# Designing a minibinder around a methionine of a GIY-YIG protein

Let's begin with a methionine, one residue from the end of our target, a bacterial GIY-YIG domain-containing protein. Our 71-residue minibinder starts out gathered around it. Every structure and binding change we discuss is a computer prediction, and none has been observed in an experiment.

Here is the target: MKKGGHVYIMANRYRGTIYIGVTSSLPHRVLQHRTGAGSDFCAQYGCDQLVLAERFNSIDEAIQREKQLKKWNRDWKIRLIEEQNPDWEDRFADLVML

And here is the starting binder: QKSPFNFDNIDEKIEFAANRAVETLLEIIKIAKSPEAFDEEAREEIINLTAKLIGLLLILREELKKKKAAQ

The predicted pose of the binder on its target:
Amino acid sequence: MKKGGHVYIMANRYRGTIYIGVTSSLPHRVLQHRTGAGSDFCAQYGCDQLVLAERFNSIDEAIQREKQLKKWNRDWKIRLIEEQNPDWEDRFADLVML
Amino acid sequence: QKSPFNFDNIDEKIEFAANRAVETLLEIIKIAKSPEAFDEEAREEIINLTAKLIGLLLILREELKKKKAAQ
Repeated sequence: MKKGGHVYIMANRYRGTIYIGVTSSLPHRVLQHRTGAGSDFCAQYGCDQLVLAERFNSIDEAIQREKQLKKWNRDWKIRLIEEQNPDWEDRFADLVML
Repeated sequence: QKSPFNFDNIDEKIEFAANRAVETLLEIIKIAKSPEAFDEEAREEIINLTAKLIGLLLILREELKKKKAAQ
């Protein structure tokens, strides 16, 4: 069975700078971002808070979703986050406790 | 969606995270001892579980610091 994937959004504060990524290993990738070992962008802007994650049954579907989201303007991305997470709470603790 | 976790106090959160950490480590050991331990899927799952374990330990350290600061 093919491994699933996630599209996820990191942020540095409420309605701050955001980073959109895709991974087959969400806890590992988010931990990398939080320790500065993720992306140069996240390290530079301090995007260490997980504010949204969308799960897909395959990594290919997650990649297509990521490409779609990267074409969206900022207001659309904010709306997407706030539908699930209106206060932009860091969801890392929830992720690892599951 | 809101957090699926609602702890009544800091001690409950600490106990939950500690139990999850033990369970996570036991699962890592189980996979590492299996005949499939060197498959790519097993290695990726061990990495994923190890990241979760590190995250749980960081939560425990933070919560214990808060508890000491409150004393």

That methionine is the target's M97. The binder's opening loop and first helix meet it and its neighbors, while the second helix also runs past the target's P27, H28 and L31. Edits always refer to the binder, and each mutant is made from and compared with the best design so far, the baseline.

## D8K/E41D/E44L

The binder's D8 and E41 have no steady partner, while E44 forms a salt bridge with the target's K3. One would expect this mutant to bind more tightly than the starting design. D41 just brushes the target's M1 and K3, and neither K8 nor L44 holds a contact. The salt bridge seems dispensable, though the contacts don't explain the gain. All three edits enter the baseline.

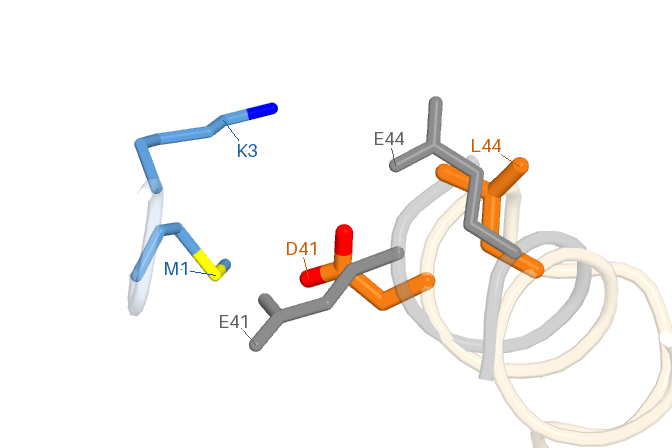
E41D and E44L near the target's M1 and K3, with old side chains in gray, new ones in orange and target residues in blue. Here and below, any dashes link polar atoms that lie close in one sampled model; the description keeps to bonds found in a majority of the models.

## F16Y/I54V

The binder's F16 rests against the target's M97, and I54 against its L31. This mutant is predicted to keep roughly the baseline's affinity. Both contacts survive, and the tyrosine adds a hydrogen bond to the M97 backbone. Perhaps that bond only repays the cost of taking the groups out of water. We keep the baseline.

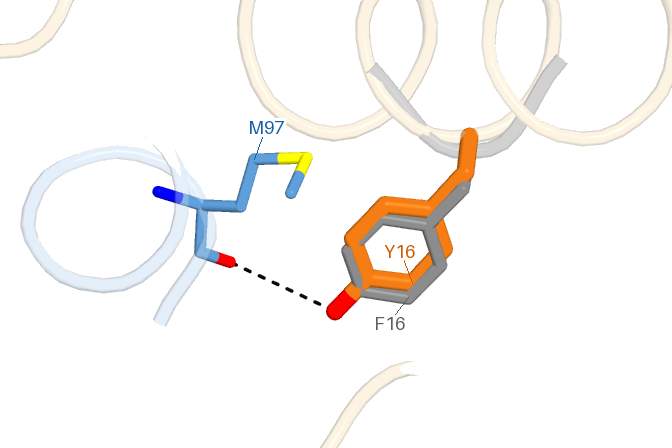
F16Y beside the target's M97.

## F5Y/F7L/A51G

The binder's F5 lies across the target's D94, M97 and L98, F7 touches M97, and A51 sits against P27 and H28. With these edits, the modelled complex forms far less readily. Y5 retains only M97, L7 and G51 scarcely reach the target, and the binder's P4 leaves D94. Loosened loop packing is a plausible cause, but no edit is isolated. We drop all three.

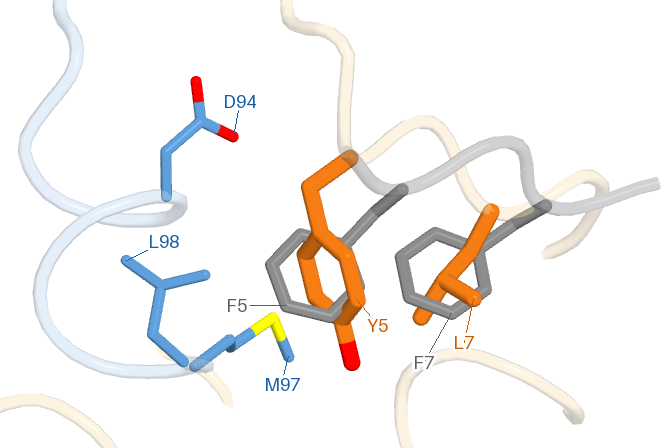
F5Y and F7L with the target's D94, M97 and L98.

## F5L/A17K/A51H

Again we change F5, on the target's tail, and A51, against its P27 and H28, along with A17, which has no steady contact. Predicted affinity falls steeply. No reliable pose emerges, so we have no new contacts to read. Losing the aromatic ring, adding charge at 17 or crowding position 51 could each contribute. The baseline stays.

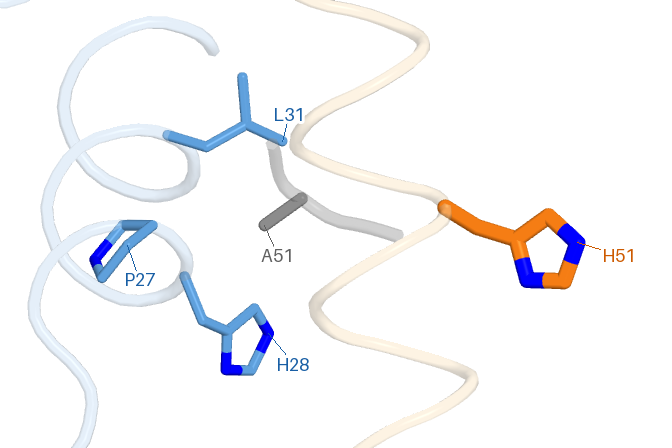
A51H, laid onto the earlier design's pose, near the target's P27, H28 and L31.

## S3D/L56V

The binder's S3 hydrogen-bonds to the target's D94, and L56 nestles against V96 and M97. One would expect this mutant to bind much more weakly. It cannot be placed on the target with confidence. An aspartate would probably repel D94, and valine may be too short to fill leucine's space. Neither edit is kept.

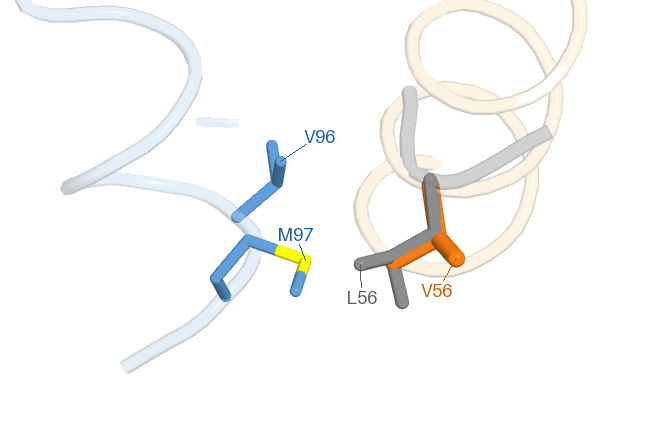
L56V beside the target's V96 and M97.

## I54F/L56K/I59V

These are three hydrophobic contacts on the second helix: I54 with the target's L31, L56 with V96 and M97, and I59 with A93. The mutant is predicted to lose a great deal of affinity, and its pose is uncertain. Lysine would bring a charge into a greasy patch, making L56K a natural suspect, although the bulk of F54 may matter too. We leave the baseline alone.

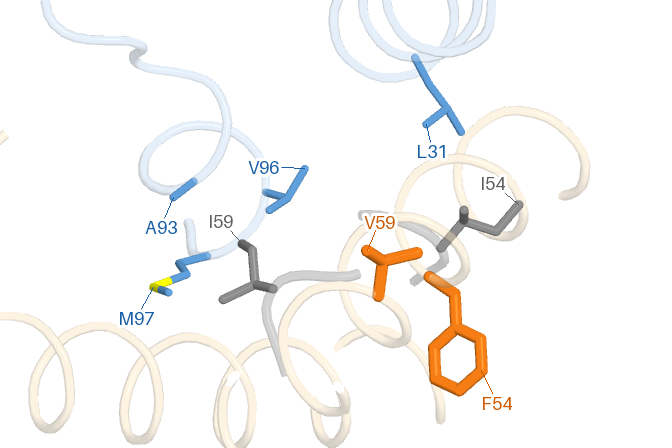
I54F and I59V, laid onto the earlier design's pose, with the target's L31, A93, V96 and M97.

## Q1L/R20K/A51R

The backbone of the binder's Q1 bonds to the target's R91, R20 bonds to the backbone of M97 and L98, and A51 touches P27 and H28. After these edits, the computed complex forms less readily. L1 finds the target's A53, Q84 and R91, but K20 only grazes the tail. R51 keeps H28 without P27, and the binder's I47 loses H28. Lysine probably cannot reproduce arginine's spread of hydrogen bonds, and a long residue at 51 may displace the helix. We set this mutant aside.

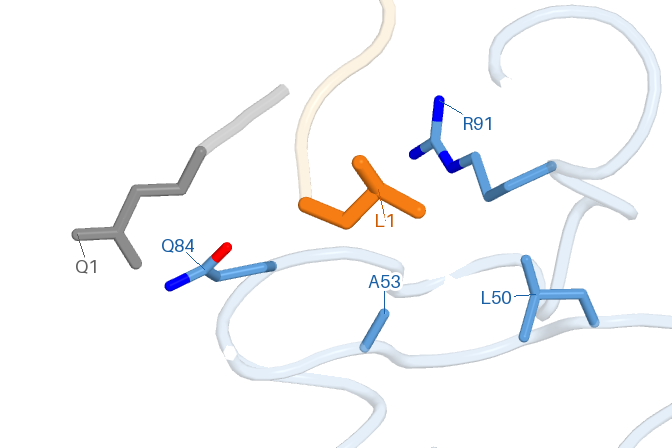
Q1L, with the old binder laid onto the new pose, among the target's L50, A53, Q84 and R91.

## I47T/A51Q

The binder's I47 and A51 both lean on the target's H28, and A51 also meets P27. With this pair, predicted affinity falls. Q51 hydrogen-bonds to H28, and the binder's E62 gains a salt bridge to the target's R34. However, T47 has no steady contact, and positions 51 and 52 both lose P27. The new polar bonds apparently don't make up for close packing, so the baseline stands.

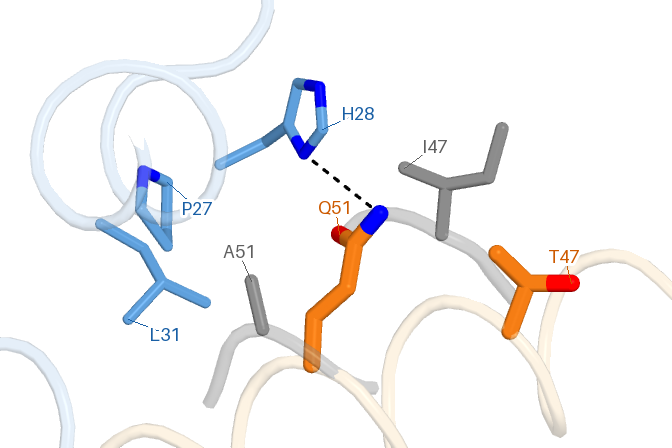
A51Q and I47T with the target's P27, H28 and L31.

## F5L/A17R

We return to F5, spread over the target's D94, M97 and L98, and to A17, which has no partner. One would expect far weaker binding from this mutant. Once more there is no trustworthy pose, now with A51 intact. We still cannot separate the lost ring from the positive charge at 17, and we keep neither.

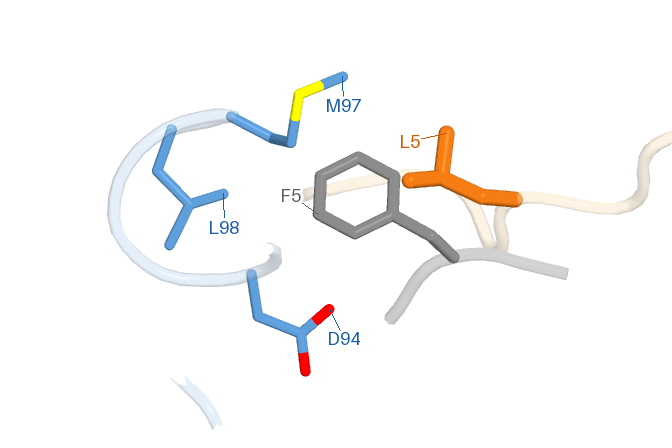
F5L beside the target's D94, M97 and L98.

## L26N/I59V

The binder's L26 makes no steady contact, and its I59 touches the target's A93. This mutant is predicted to gain affinity. N26 stays out of the interface and V59 keeps A93, while the binder's K52 trades the target's P27 for a hydrogen bond to the L98 backbone. That trade also occurs in mutants that don't improve, so the contacts leave the gain unexplained. Still, I59V now looks an unlikely culprit in I54F/L56K/I59V. Both edits join the baseline.

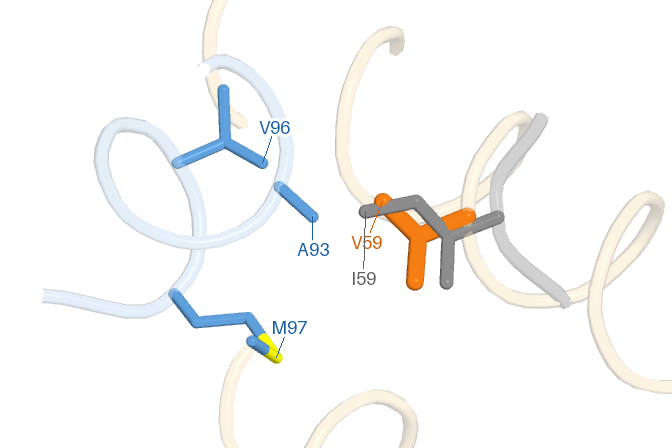
I59V with the target's A93, V96 and M97.

## P4I/N48T

The binder's P4 rests on the target's D94, and N48 on its P27. If we make both edits, the modelled complex forms more readily. I4 reaches the target's L98, and T48 keeps P27 while adding a hydrogen bond to S25. Threonine can supply a hydroxyl and a small nonpolar surface together, and isoleucine suits a leucine neighbor, so either could help. We carry both forward.

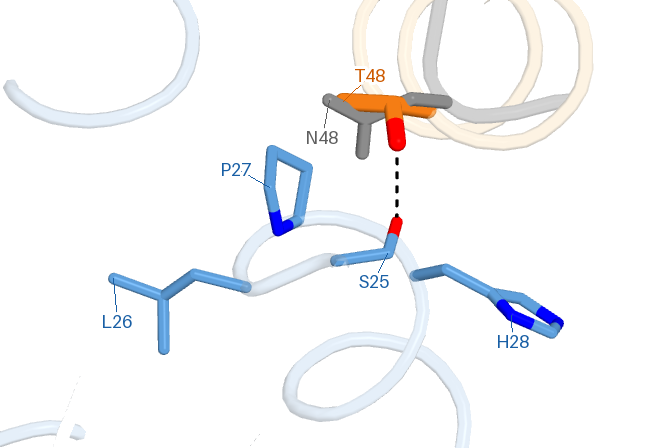
N48T beside the target's S25, L26, P27 and H28.

## Q1S/A51G/E63A

The binder's Q1 now makes a backbone-to-backbone bond with the target's Q84, A51 still meets P27 and H28, and E63 has no partner. Predicted affinity stays about where it was. S1 lets go, A63 stays free, and G51 barely reaches the target. So glycine is tolerated at 51 here, which points toward the loop edits as the trouble in F5Y/F7L/A51G. The baseline is unchanged.

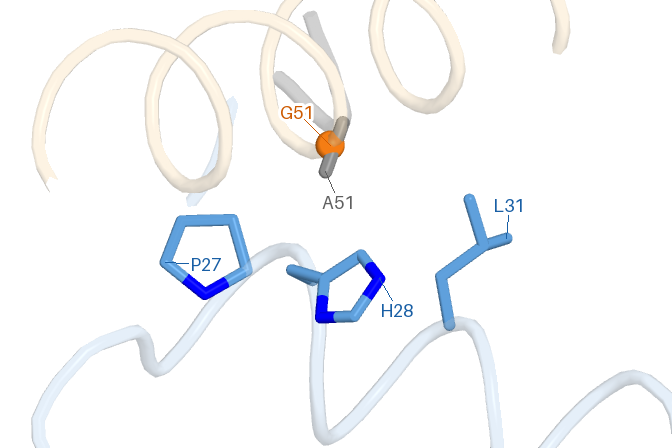
A51G near the target's P27, H28 and L31.

## Q1D/A17I/I46K/K65E

Of these binder residues only Q1 has a steady contact, its backbone bond to the target's Q84. One would expect this mutant to bind far more weakly. It has no dependable pose, and the old contacts don't tell us why. An edit outside the interface might disturb the binder's own fold. We keep none of the four.

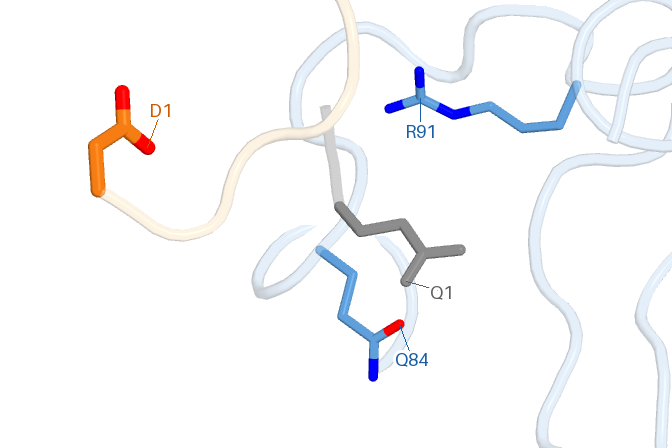
Q1D, laid onto the earlier design's pose, near the target's Q84 and R91.

## F5V/R20L

Both residues hold the target's tail, F5 by covering D94, M97 and L98, and R20 by bonding to the backbone. This mutant is predicted to lose much of its affinity, and no convincing pose remains. Valine offers far less surface than phenylalanine, and a leucine side chain cannot hydrogen-bond, so two anchors probably go at once. The baseline stays.

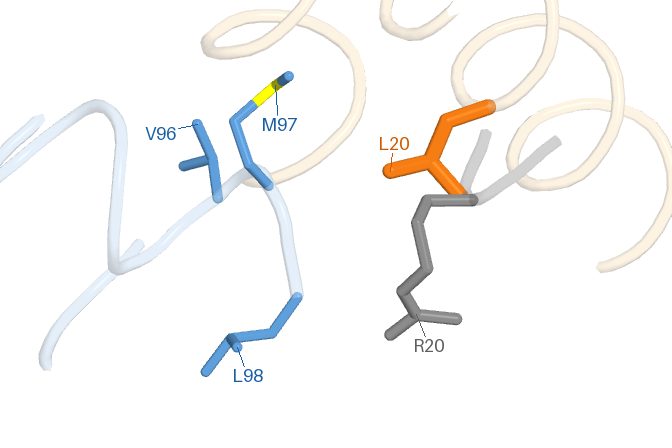
R20L with the target's V96, M97 and L98.

## F7L/F16Y/L44M/G55E

The binder's F7 and F16 touch the target's M97, while L44 grazes S24 and S25, and G55 grazes F92 and V96. With these edits, the computed complex forms much less readily, and its pose is unresolved. F16Y was tolerated earlier. Suspicion falls more on G55E, which would push a charge toward hydrophobic residues, and on F7L, seen in another poor mutant. We discard the set.

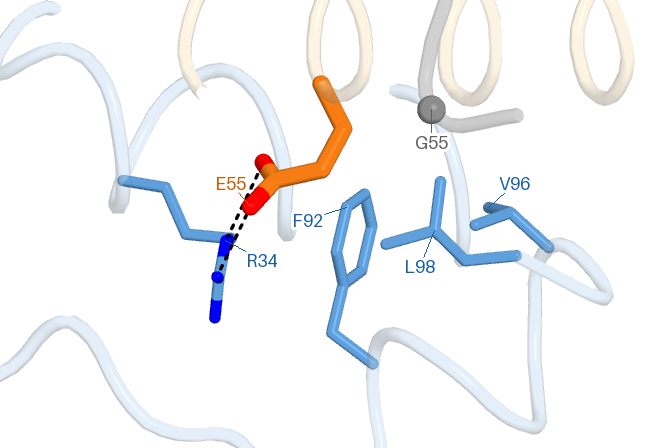
G55E among the target's R34, F92, V96 and L98.

## Q1D/K2N/A17I/E45D

The binder's Q1 bonds to the target's Q84 backbone, K2 brushes Q84 and R91, and A17 and E45 have no steady partners. With this set, predicted affinity rises. N2 hydrogen-bonds to the target's N85 and R91, and through its backbone to E89 and R91. D1 makes a backbone bond to E89 despite their like charges, I17 settles against M97, and D45 forms a salt bridge with the target's K3.

Any of these could contribute. Since Q1D and A17I are accommodated here, the earlier loss with them more likely involves I46K or K65E. All four edits enter the baseline.

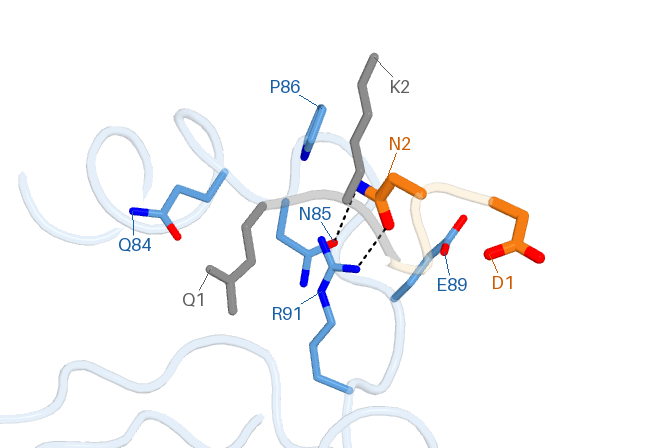
K2N and Q1D with the target's Q84, N85, P86, E89 and R91.

## E63A/K65E/K66E

None of these binder residues has a steady target contact. One would expect this mutant to bind about as tightly as the baseline. The replacements make no contacts either, so this stretch seems indifferent to charge. That leaves I46K the likeliest, though unproven, culprit in Q1D/A17I/I46K/K65E. We keep the baseline.

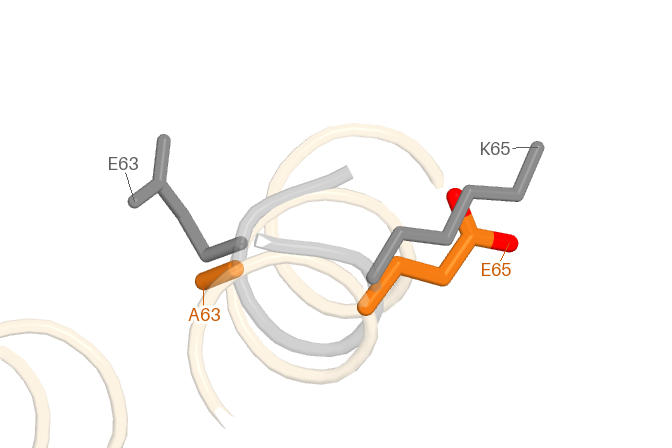
E63A and K65E, with no target residue close enough to be drawn.

## What this target wants

The best design is the Q1D/K2N/A17I/E45D mutant, which also carries D8K/E41D/E44L, L26N/I59V and P4I/N48T. It is predicted to bind far better than the start, with a confidently modelled interface.

Here is its sequence: DNSIFNFKNIDEKIEFIANRAVETLNEIIKIAKSPEAFDEDARLDIITLTAKLIGLLLVLREELKKKKAAQ

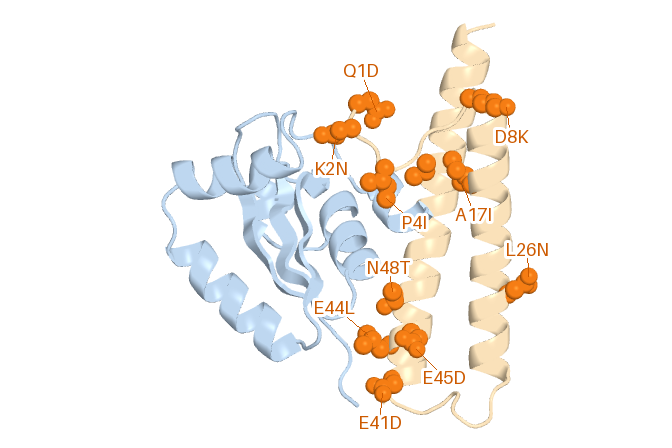
The final complex, with the target in pale blue, the binder in pale orange and side chains that differ from the start as orange spheres.

The predictions favor a largely hydrophobic cradle for the target's M97, built from the binder's F5, F16, I17 and L56 and the chain of K13, with I4 covering the target's L98. They favor arginine at 20 to hold the tail's backbone, joined by K52. At the edges, the favored binder residues are short and polar: N2 by the target's N85 and R91, S3 by D94, T48 by S25 and D45 by K3. Along the second helix, they favor nonpolar I47 and a small residue at 51 against the target's H28, with isoleucine or valine at 54 and 59.

The predictions argue against replacing the binder's F5, F7, R20 or L56, enlarging 51, or putting charge at 3, 17, 46 or 55. Those edits all come in combinations, so each warning is an inference. And an added hydrogen bond is no guarantee, since the predicted gains here come with the hydrophobic packing around M97 largely preserved.